# Redesigning a minibinder's interface with RNA polymerase subunit omega

The target was DNA-directed RNA polymerase subunit omega from Alphaproteobacteria.

Target sequence: MARVTIENCIKKIKNPFDLVLYASQRAKELNQGEPTDLDKENDKNTVIALREIAQEKIPLNYLKIELVKSFQKNNSLLEELEEEKKK

Starting binder sequence: DESIEEIEKMIKFMSKKEPREYVESIAEKFINFLEDYIESGDISEEDKEHLIKLAKTGLRLLKRFKKNYPGLASKKIDEKEKELEEILEKITQ

Modelled complex:
């Protein structure tokens, strides 16, 4: 059984604070039905996300962008209105 | 910690209502991460140190937020602080 460790994940995302935020964002995506290339093995989605980060199966710049979007949820209505105006 | 400083900078750009939800969301992510990982199996001594540092980082974030923005403190922030303290106690026992 391949066991993911925080020590291995930190080799990919050196800041432990960022690691938590990136893994949590990816776990949210998995909960919403986003696919993974990994066998889930009855792991919780947070653990699946850590495995993806450790194996470099998910682009980190993608996660950073999605994380920034999630922190803007307080302004999500304004963002939707601005997107319509740009058209 | 550089990450905490980045979060404080974002709070300064937010409206008065947004910083509370932002901090609550971050604390929730820390708690869920720590609980899920602890439940996933055996924890090495190296990972134990990382978990302790993460729990303490979350506590520092919440305590600094309450100190710097006392008018925005909430019961949810107090609850998240207690949850992190309980997790830290579990890890260190």

All structures and outcomes here were computational predictions, and none was tested by experiment.

## The binder's contacts around target Ile6 and Lys44

Carrying p.Glu18Lys + p.His50Tyr, the first candidate was predicted to bind less well than the starting design, which remained the current lead. Binder His50, in helix 3, had rested against target Ile6 and Ile10 and formed a hydrogen bond to target Glu7. Tyrosine touched the same residues without that bond, and binder Asp47 lost its hydrogen bond to the target's Glu7 backbone. The binder's new loop residue Lys18 reached target Asn75 and Leu78, apparently too little compensation.

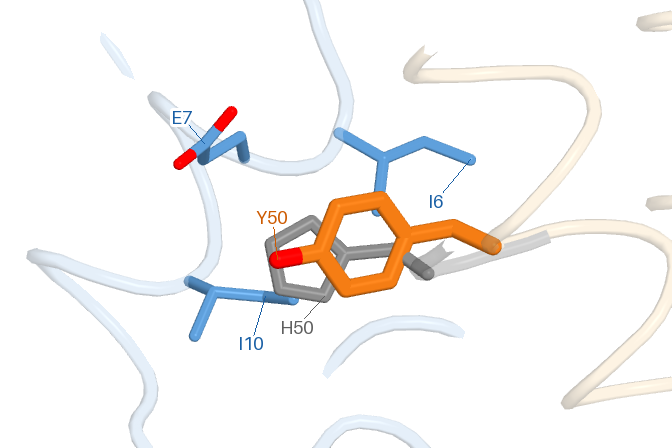
The binder's p.His50Tyr change beside target Ile6, Glu7 and Ile10, with the old side chain gray, the new one orange and target residues blue. Each close-up shows one of several predicted models, with close polar atoms joined by dashes; some don't hold up in repeat predictions, and the text doesn't count them.

With p.Glu21Leu + p.Asp47Asn + p.Leu54Glu, the binder appeared in the prediction to bind far less tightly. No reliable complex emerged. In the current lead, binder Asp47 accepted hydrogen bonds from the backbone of target Ile6 and Glu7, at the start of a helix, where a negative charge is especially well suited. Asparagine removed that charge, while Glu54 put one where leucine had covered nonpolar target Pro16 and Val20. Either could have been costly; binder Glu21 had only grazed the target.

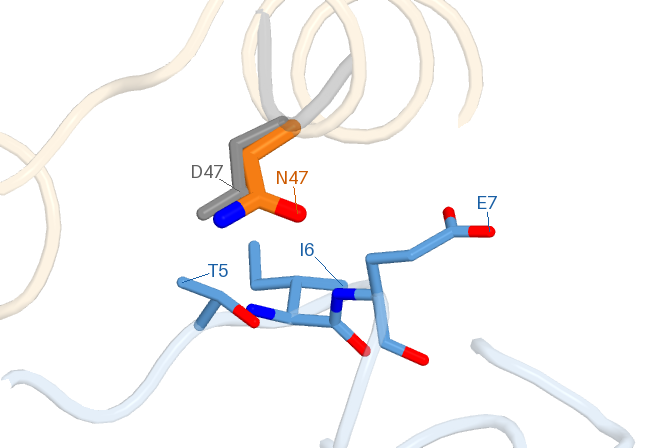
Binder p.Asp47Asn, overlaid on the earlier pose, with target Thr5, Ile6 and Glu7.

The helix 2 changes p.Phe33His + p.Glu39Asn greatly weakened predicted binding. The binder's placement became uncertain. Its Phe33 had filled a largely hydrophobic patch formed by target Ile6, Val20, Ala23, Thr46 and Leu50, a poor setting for polar histidine. Asparagine also could not reproduce the salt bridge from binder Glu39 to target Lys44.

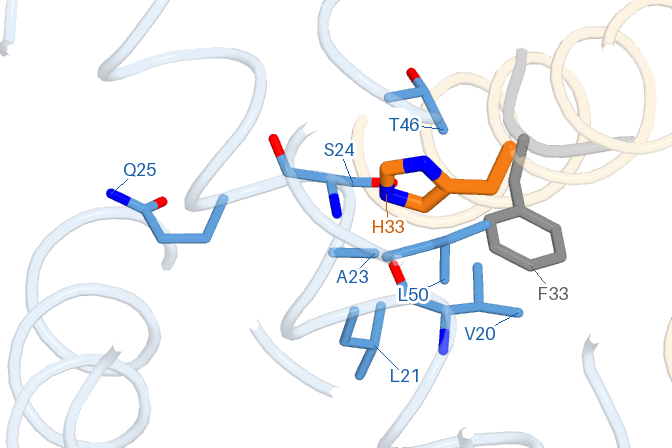
Binder p.Phe33His, overlaid on the earlier pose, with target residues including Val20, Ala23, Thr46 and Leu50.

The predicted affinity conferred by p.Glu39Lys + p.Asp47Asn trailed that of the current lead by a wide margin. Again, no dependable pose was found. On the earlier geometry, binder Lys39 would have faced a like charge in target Lys44, and Asn47 would have offered the target's backbone only a neutral partner. Their separate costs were unknown.

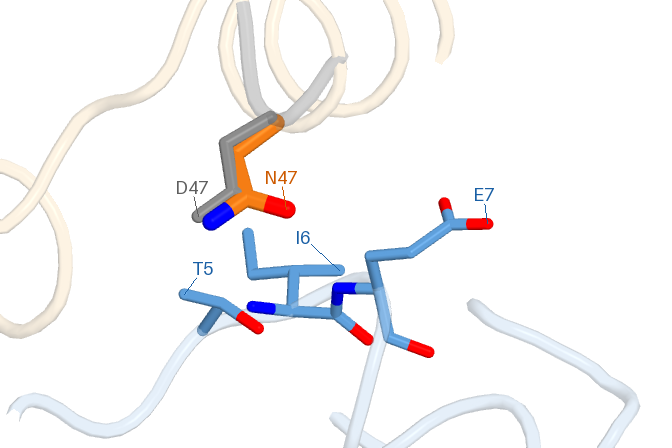
Binder p.Asp47Asn, superimposed on the earlier pose, near target Thr5, Ile6 and Glu7.

Carrying p.Glu21Lys + p.Tyr37Trp + p.Asp47Gly + p.Leu54Gln, the binder was severely impaired in modelled binding. It had no convincing position on the target. Binder Tyr37 had both hydrogen-bonded to the backbone of target Val4 and Ile6 and leaned on target Ile6 and Leu50. Tryptophan lacked its hydroxyl, Gly47 had no side chain to meet the backbone, and Gln54 made a hydrophobic contact polar, so several supports may have gone at once.

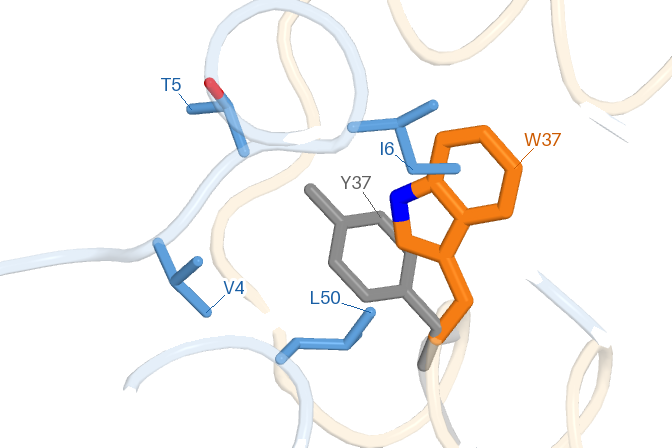
Binder p.Tyr37Trp, overlaid on the earlier pose, with target Val4, Thr5, Ile6 and Leu50.

## Helix 2 and the target surface from Phe17 to Phe71

With p.Glu18Tyr + p.Ile26Phe + p.Lys29Phe, the binder was expected to bind much less tightly. No trustworthy structure was available to explain why. Binder Ile26 had fitted among target Phe17, Leu21 and Phe71, Lys29 had lain against target Ser24, and Glu18 had no lasting partner. Bulky rings on neighboring turns of helix 2 may have crowded the interface.

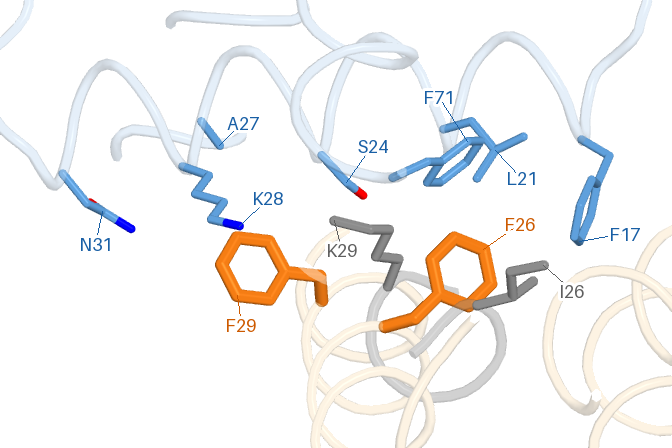
Binder p.Lys29Phe and p.Ile26Phe with target residues including Phe17, Leu21, Ser24 and Phe71.

The changes p.Lys29Leu + p.Tyr37Trp + p.Asp42Ala + p.Leu54Pro, spanning helices 2 and 3, weakened predicted binding. Binder Trp37 kept its nonpolar contacts but lost tyrosine's hydrogen bonds to the target backbone. Pro54, a residue that tends to distort helices, kept target Pro16 but let go of Val20, and binder Asp36 lost its hydrogen bond to target Thr46. Binder Leu29 newly reached target Lys28 and Ala42 brushed target Val47, but the losses seemed to dominate.

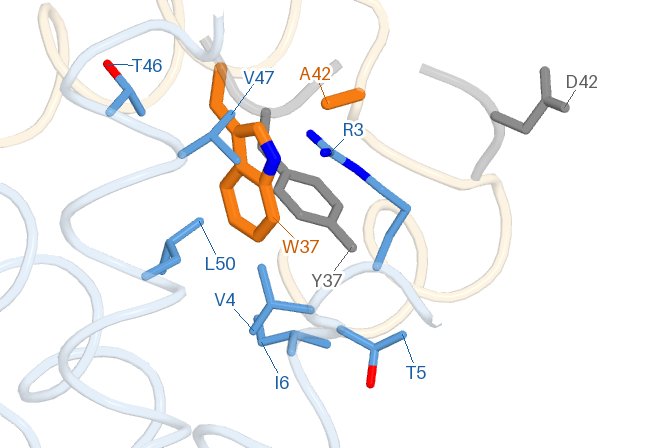
Binder p.Tyr37Trp and p.Asp42Ala with target Arg3 through Ile6, Thr46, Val47 and Leu50.

The computed affinity conferred by p.Glu18Asp + p.Ile26Phe fell below that of the current lead. Binder position 18 stayed unengaged, while Phe26 retained target Phe17 and Leu21 but lost Phe71. New contacts appeared near the target's C-terminal end, yet binder Lys29 and Phe33 slipped off target Ser24 and Ile6, respectively. The larger ring probably changed how helix 2 sat.

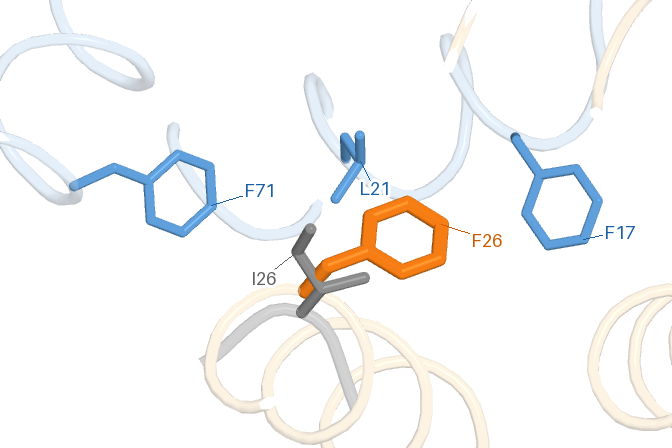
Binder p.Ile26Phe with target Phe17, Leu21 and Phe71.

Carrying p.Tyr22Val + p.Glu46Gly, the binder was essentially unchanged in predicted binding, and the current lead was kept. Binder Val22 still touched target Phe71, suggesting that this contact did not require a ring. Binder position 46 gave up only a glancing contact with target Glu7. Binder His50 also lost its hydrogen bond to that glutamate, so that bond appeared dispensable here.

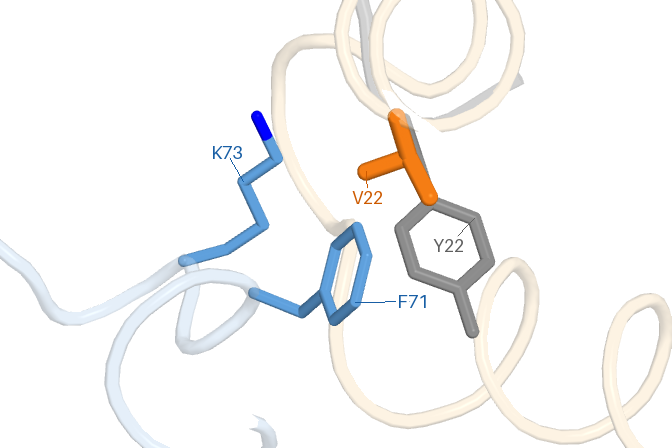
Binder p.Tyr22Val with target Phe71 and Lys73.

With p.Ser25Asp + p.Phe30Tyr, the modelled binder appeared to hold the target less tightly. Binder Tyr30 met target Phe17 and Val20 as phenylalanine had, Asp25 settled against target Phe71, and the bond from binder His50 to target Glu7 disappeared. These contacts did not clearly explain the decline, though placing a hydroxyl and a charge beside nonpolar groups may have carried a cost.

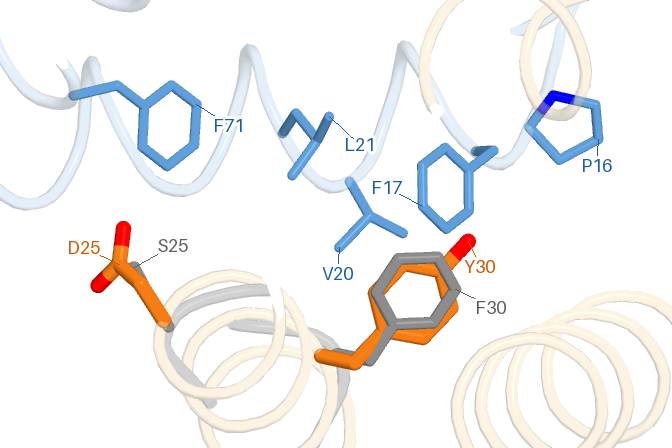
Binder p.Phe30Tyr and p.Ser25Asp with target Pro16, Phe17, Val20, Leu21 and Phe71.

## Helix 1 and the turn between helices 2 and 3

The changes p.Ser3Phe + p.Tyr22Met + p.Phe30Leu, in helices 1 and 2, reduced predicted binding. Binder Phe3 still touched target Phe17 but could not make serine's hydrogen bond to target Asn15. Met22 preserved the contact with target Phe71, whereas the smaller Leu30 no longer reached target Val20. Binder Ile7 also left target Phe17, so poorer coverage of this hydrophobic surface was a plausible cause, despite gains elsewhere.

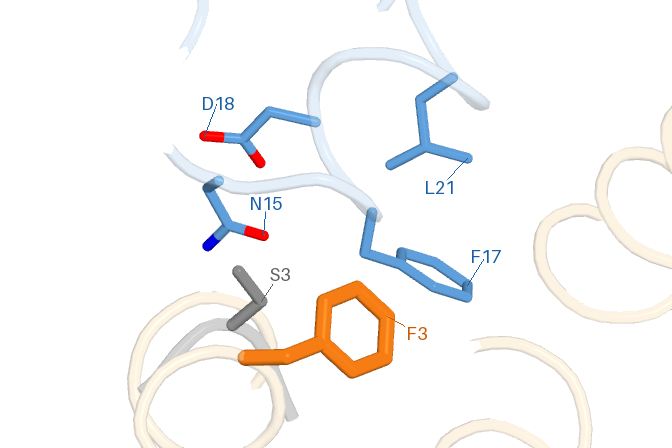
Binder p.Ser3Phe with target Asn15, Phe17, Asp18 and Leu21.

The expected affinity conferred by p.Ile7Leu + p.Glu21Asp + p.Asp36Glu was lower than that of the current lead. Binder Leu7 stayed on target Phe17, and Asp21 gave up only a faint touch on target Asn74. Binder Glu36 kept the hydrogen bond to target Thr46 but lost the salt bridge to target Lys44. The charge was the same, so the extra length may have misplaced it.

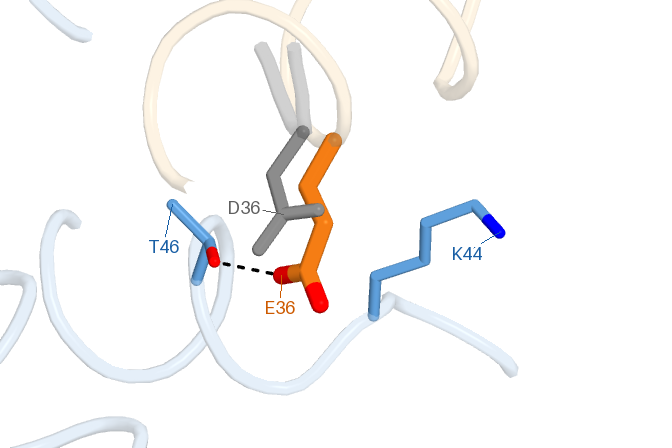
Binder p.Asp36Glu with target Lys44 and Thr46.

Carrying p.Ile7Arg + p.Phe30His + p.Phe33Asp + p.Asp36Tyr, the binder was greatly impaired in computed binding. It adopted a different pose, with its positions 30, 33 and 36 off the target and Arg7 against target Ile6 instead of Phe17. Making the hydrophobic face polar while removing the acid beside target Lys44 probably left little to favor the original arrangement.

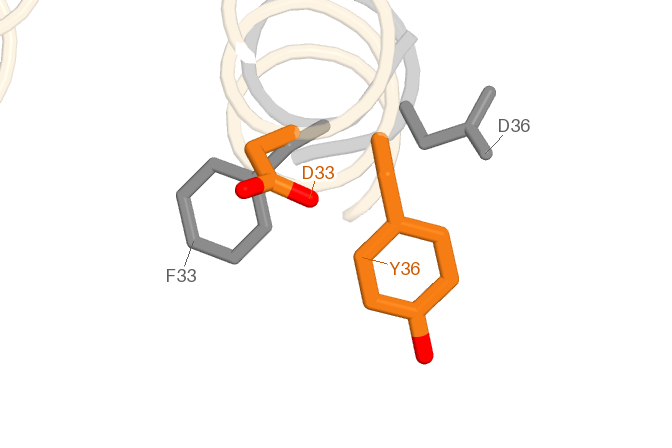
Binder p.Phe33Asp and p.Asp36Tyr, with the old binder overlaid on the new pose and no target residue close enough to draw.

With p.Ile7Met + p.Asp42Pro, the binder was predicted to bind more tightly, and this candidate became the current lead. Flexible, nonpolar Met7 maintained the binder's contact with target Phe17. In the loop after helix 2, binder Asp42 had merely brushed target Arg3, whereas the backbone of Pro42 formed a hydrogen bond with it. Proline may have held the loop in a suitable shape, although neither change was tested alone.

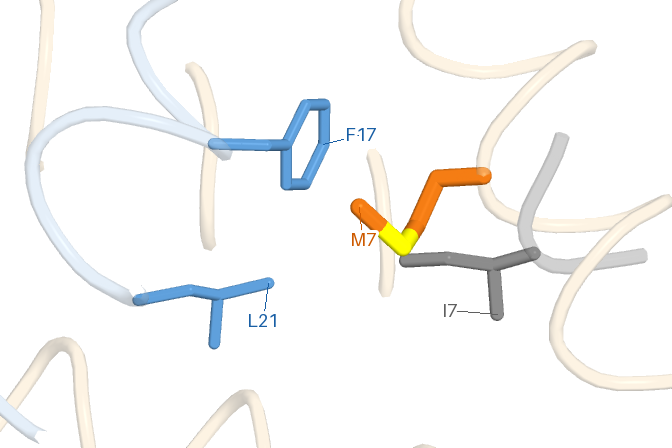
Binder p.Ile7Met with target Phe17 and Leu21.

The loop and helix 3 changes p.Ile43Leu + p.Glu46Met + p.Leu51Met weakened modelled binding relative to the new lead. Binder Leu43 lost a marginal contact with target Arg3, Met46 lay against target Glu7, and Met51 kept target Ile6. Farther away, binder Phe33 left target Ile6 and Asp36 lost its salt bridge to target Lys44, suggesting that the cost was indirect.

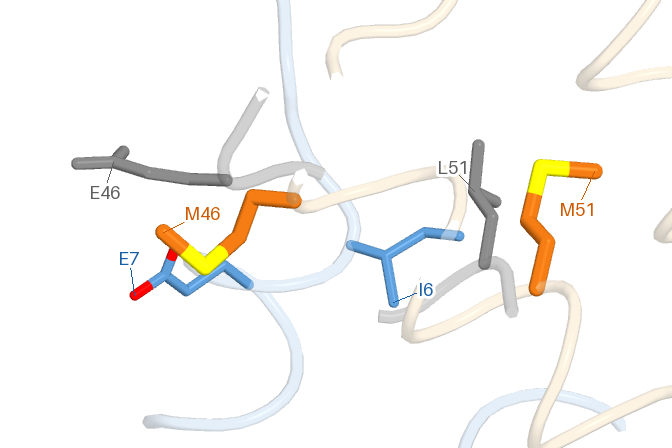
Binder p.Leu51Met and p.Glu46Met with target Ile6 and Glu7.

## Helices 2 and 3 around target Val20 and Pro16

The predicted affinity conferred by p.Phe33His + p.Tyr37Ser + p.Ser40Trp + p.His50Tyr lagged far behind that of the current lead. The binder moved to another pose in which none of the changed residues held the target. Binder Tyr37 and Ser40 had both hydrogen-bonded to target Arg3, and Phe33, Tyr37 and His50 had surrounded target Ile6. Smaller, more polar residues at 33 and 37 probably undermined that cluster.

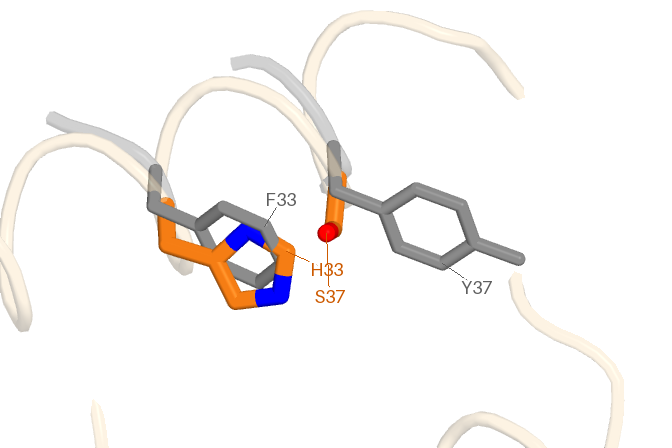
Binder p.Phe33His and p.Tyr37Ser, with the old binder overlaid on the new pose and no target residue within drawing range.

Carrying p.Ile11Ser + p.Phe33Leu + p.Thr57Ser, the binder was improved in predicted binding and replaced the current lead. Binder Leu33 gave up target Ile6 and Ala23 but retained Val20, Thr46 and Leu50, suggesting that hydrophobic character mattered more than a ring. Ser57 kept target Phe17, and position 11 remained unengaged. Binder Tyr37 gained a hydrogen bond to the backbone of target Thr5, and Ser40 met target Val47. A slight resettling may have helped, but no single change could be credited.

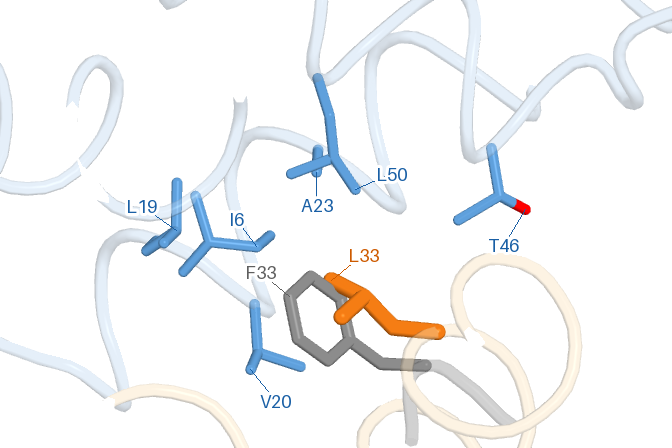
Binder p.Phe33Leu with target Ile6, Leu19, Val20, Ala23, Thr46 and Leu50.

With p.Leu33Asp + p.Asp47Ala + p.Leu54Ile, the binder was expected to bind far less tightly. No credible pose remained. Binder Asp33 would have brought a charge against target Val20 and Leu50, while Ala47 could not accept hydrogen bonds from the backbone of target Thr5, Ile6 and Glu7. Both seemed likelier causes than the milder Ile54 change beside target Pro16.

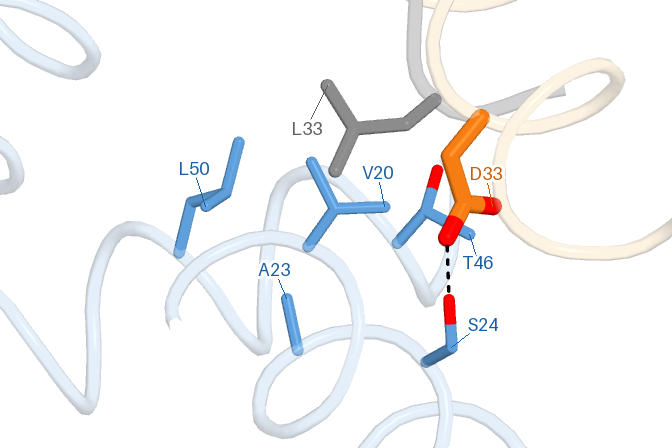
Binder p.Leu33Asp with target Val20, Ala23, Ser24, Thr46 and Leu50.

The changes p.Glu5Leu + p.Glu21Lys + p.His50Ser + p.Lys53Tyr, spread over helices 1 to 3, strengthened predicted binding and gave a new lead. Binder positions 5 and 21 had no steady target contact before or after. The small Ser50 kept only target Ile6, while Tyr53, replacing an unengaged lysine, covered target Ile10 and Pro16. The pose shifted, bringing binder Leu54 to target Leu19 and Ser57 to target Pro16, and breaking the backbone bond between binder Pro42 and target Arg3. Shrinking position 50 may have made room for the ring one turn away.

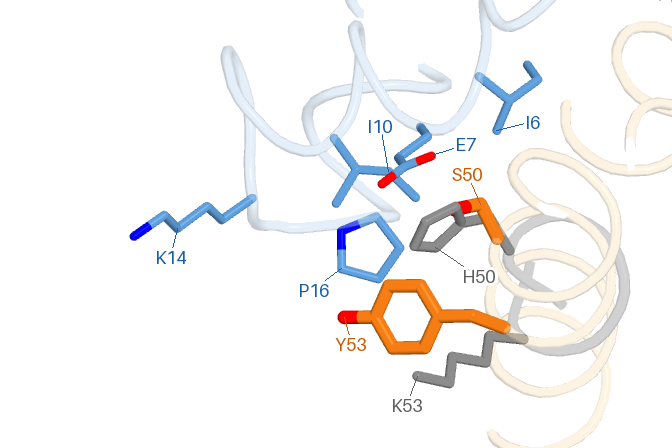
Binder p.His50Ser and p.Lys53Tyr with target Ile6, Glu7, Ile10, Lys14 and Pro16.

## The interface as a whole

That last candidate was the best overall, predicted to bind far better than the starting design through a confidently modelled interface. It combined p.Ile7Met + p.Asp42Pro, then p.Ile11Ser + p.Phe33Leu + p.Thr57Ser, then p.Glu5Leu + p.Glu21Lys + p.His50Ser + p.Lys53Tyr.

Final binder sequence: DESILEMEKMSKFMSKKEPRKYVESIAEKFINLLEDYIESGPISEEDKESLIYLAKSGLRLLKRFKKNYPGLASKKIDEKEKELEEILEKITQ

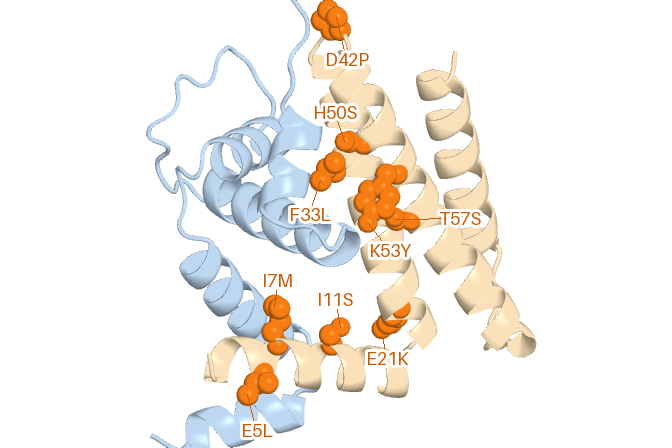
The final complex, with the target pale blue, the binder pale orange and side chains that differ from the start as orange spheres.

The predictions favored nonpolar cover for the target's hydrophobic face. Binder Ile26 met target Leu21, Phe30 met Pro16, Phe17 and Val20, and Leu33 met Val20 and Leu50. From helix 3, binder Tyr53 and Leu54 covered target Ile10, Pro16 and Leu19, alongside a small residue at 50. From helix 1, binder Met7 finished against target Tyr22 and Leu67, and Met10 against target Phe71.

They also favored precisely placed polar groups: binder Asp47 at the backbone of target Thr5 to Glu7, Tyr37 at the backbone of target Thr5, and Asp36 and Glu39 paired with target Lys44. Every candidate that replaced one of these fared worse, although always with other changes present. With the same caveat, the predictions argued against polar or charged residues at binder positions 30, 33 and 54, a bulky ring at 26, a longer acid at 36 and a positive charge at 39.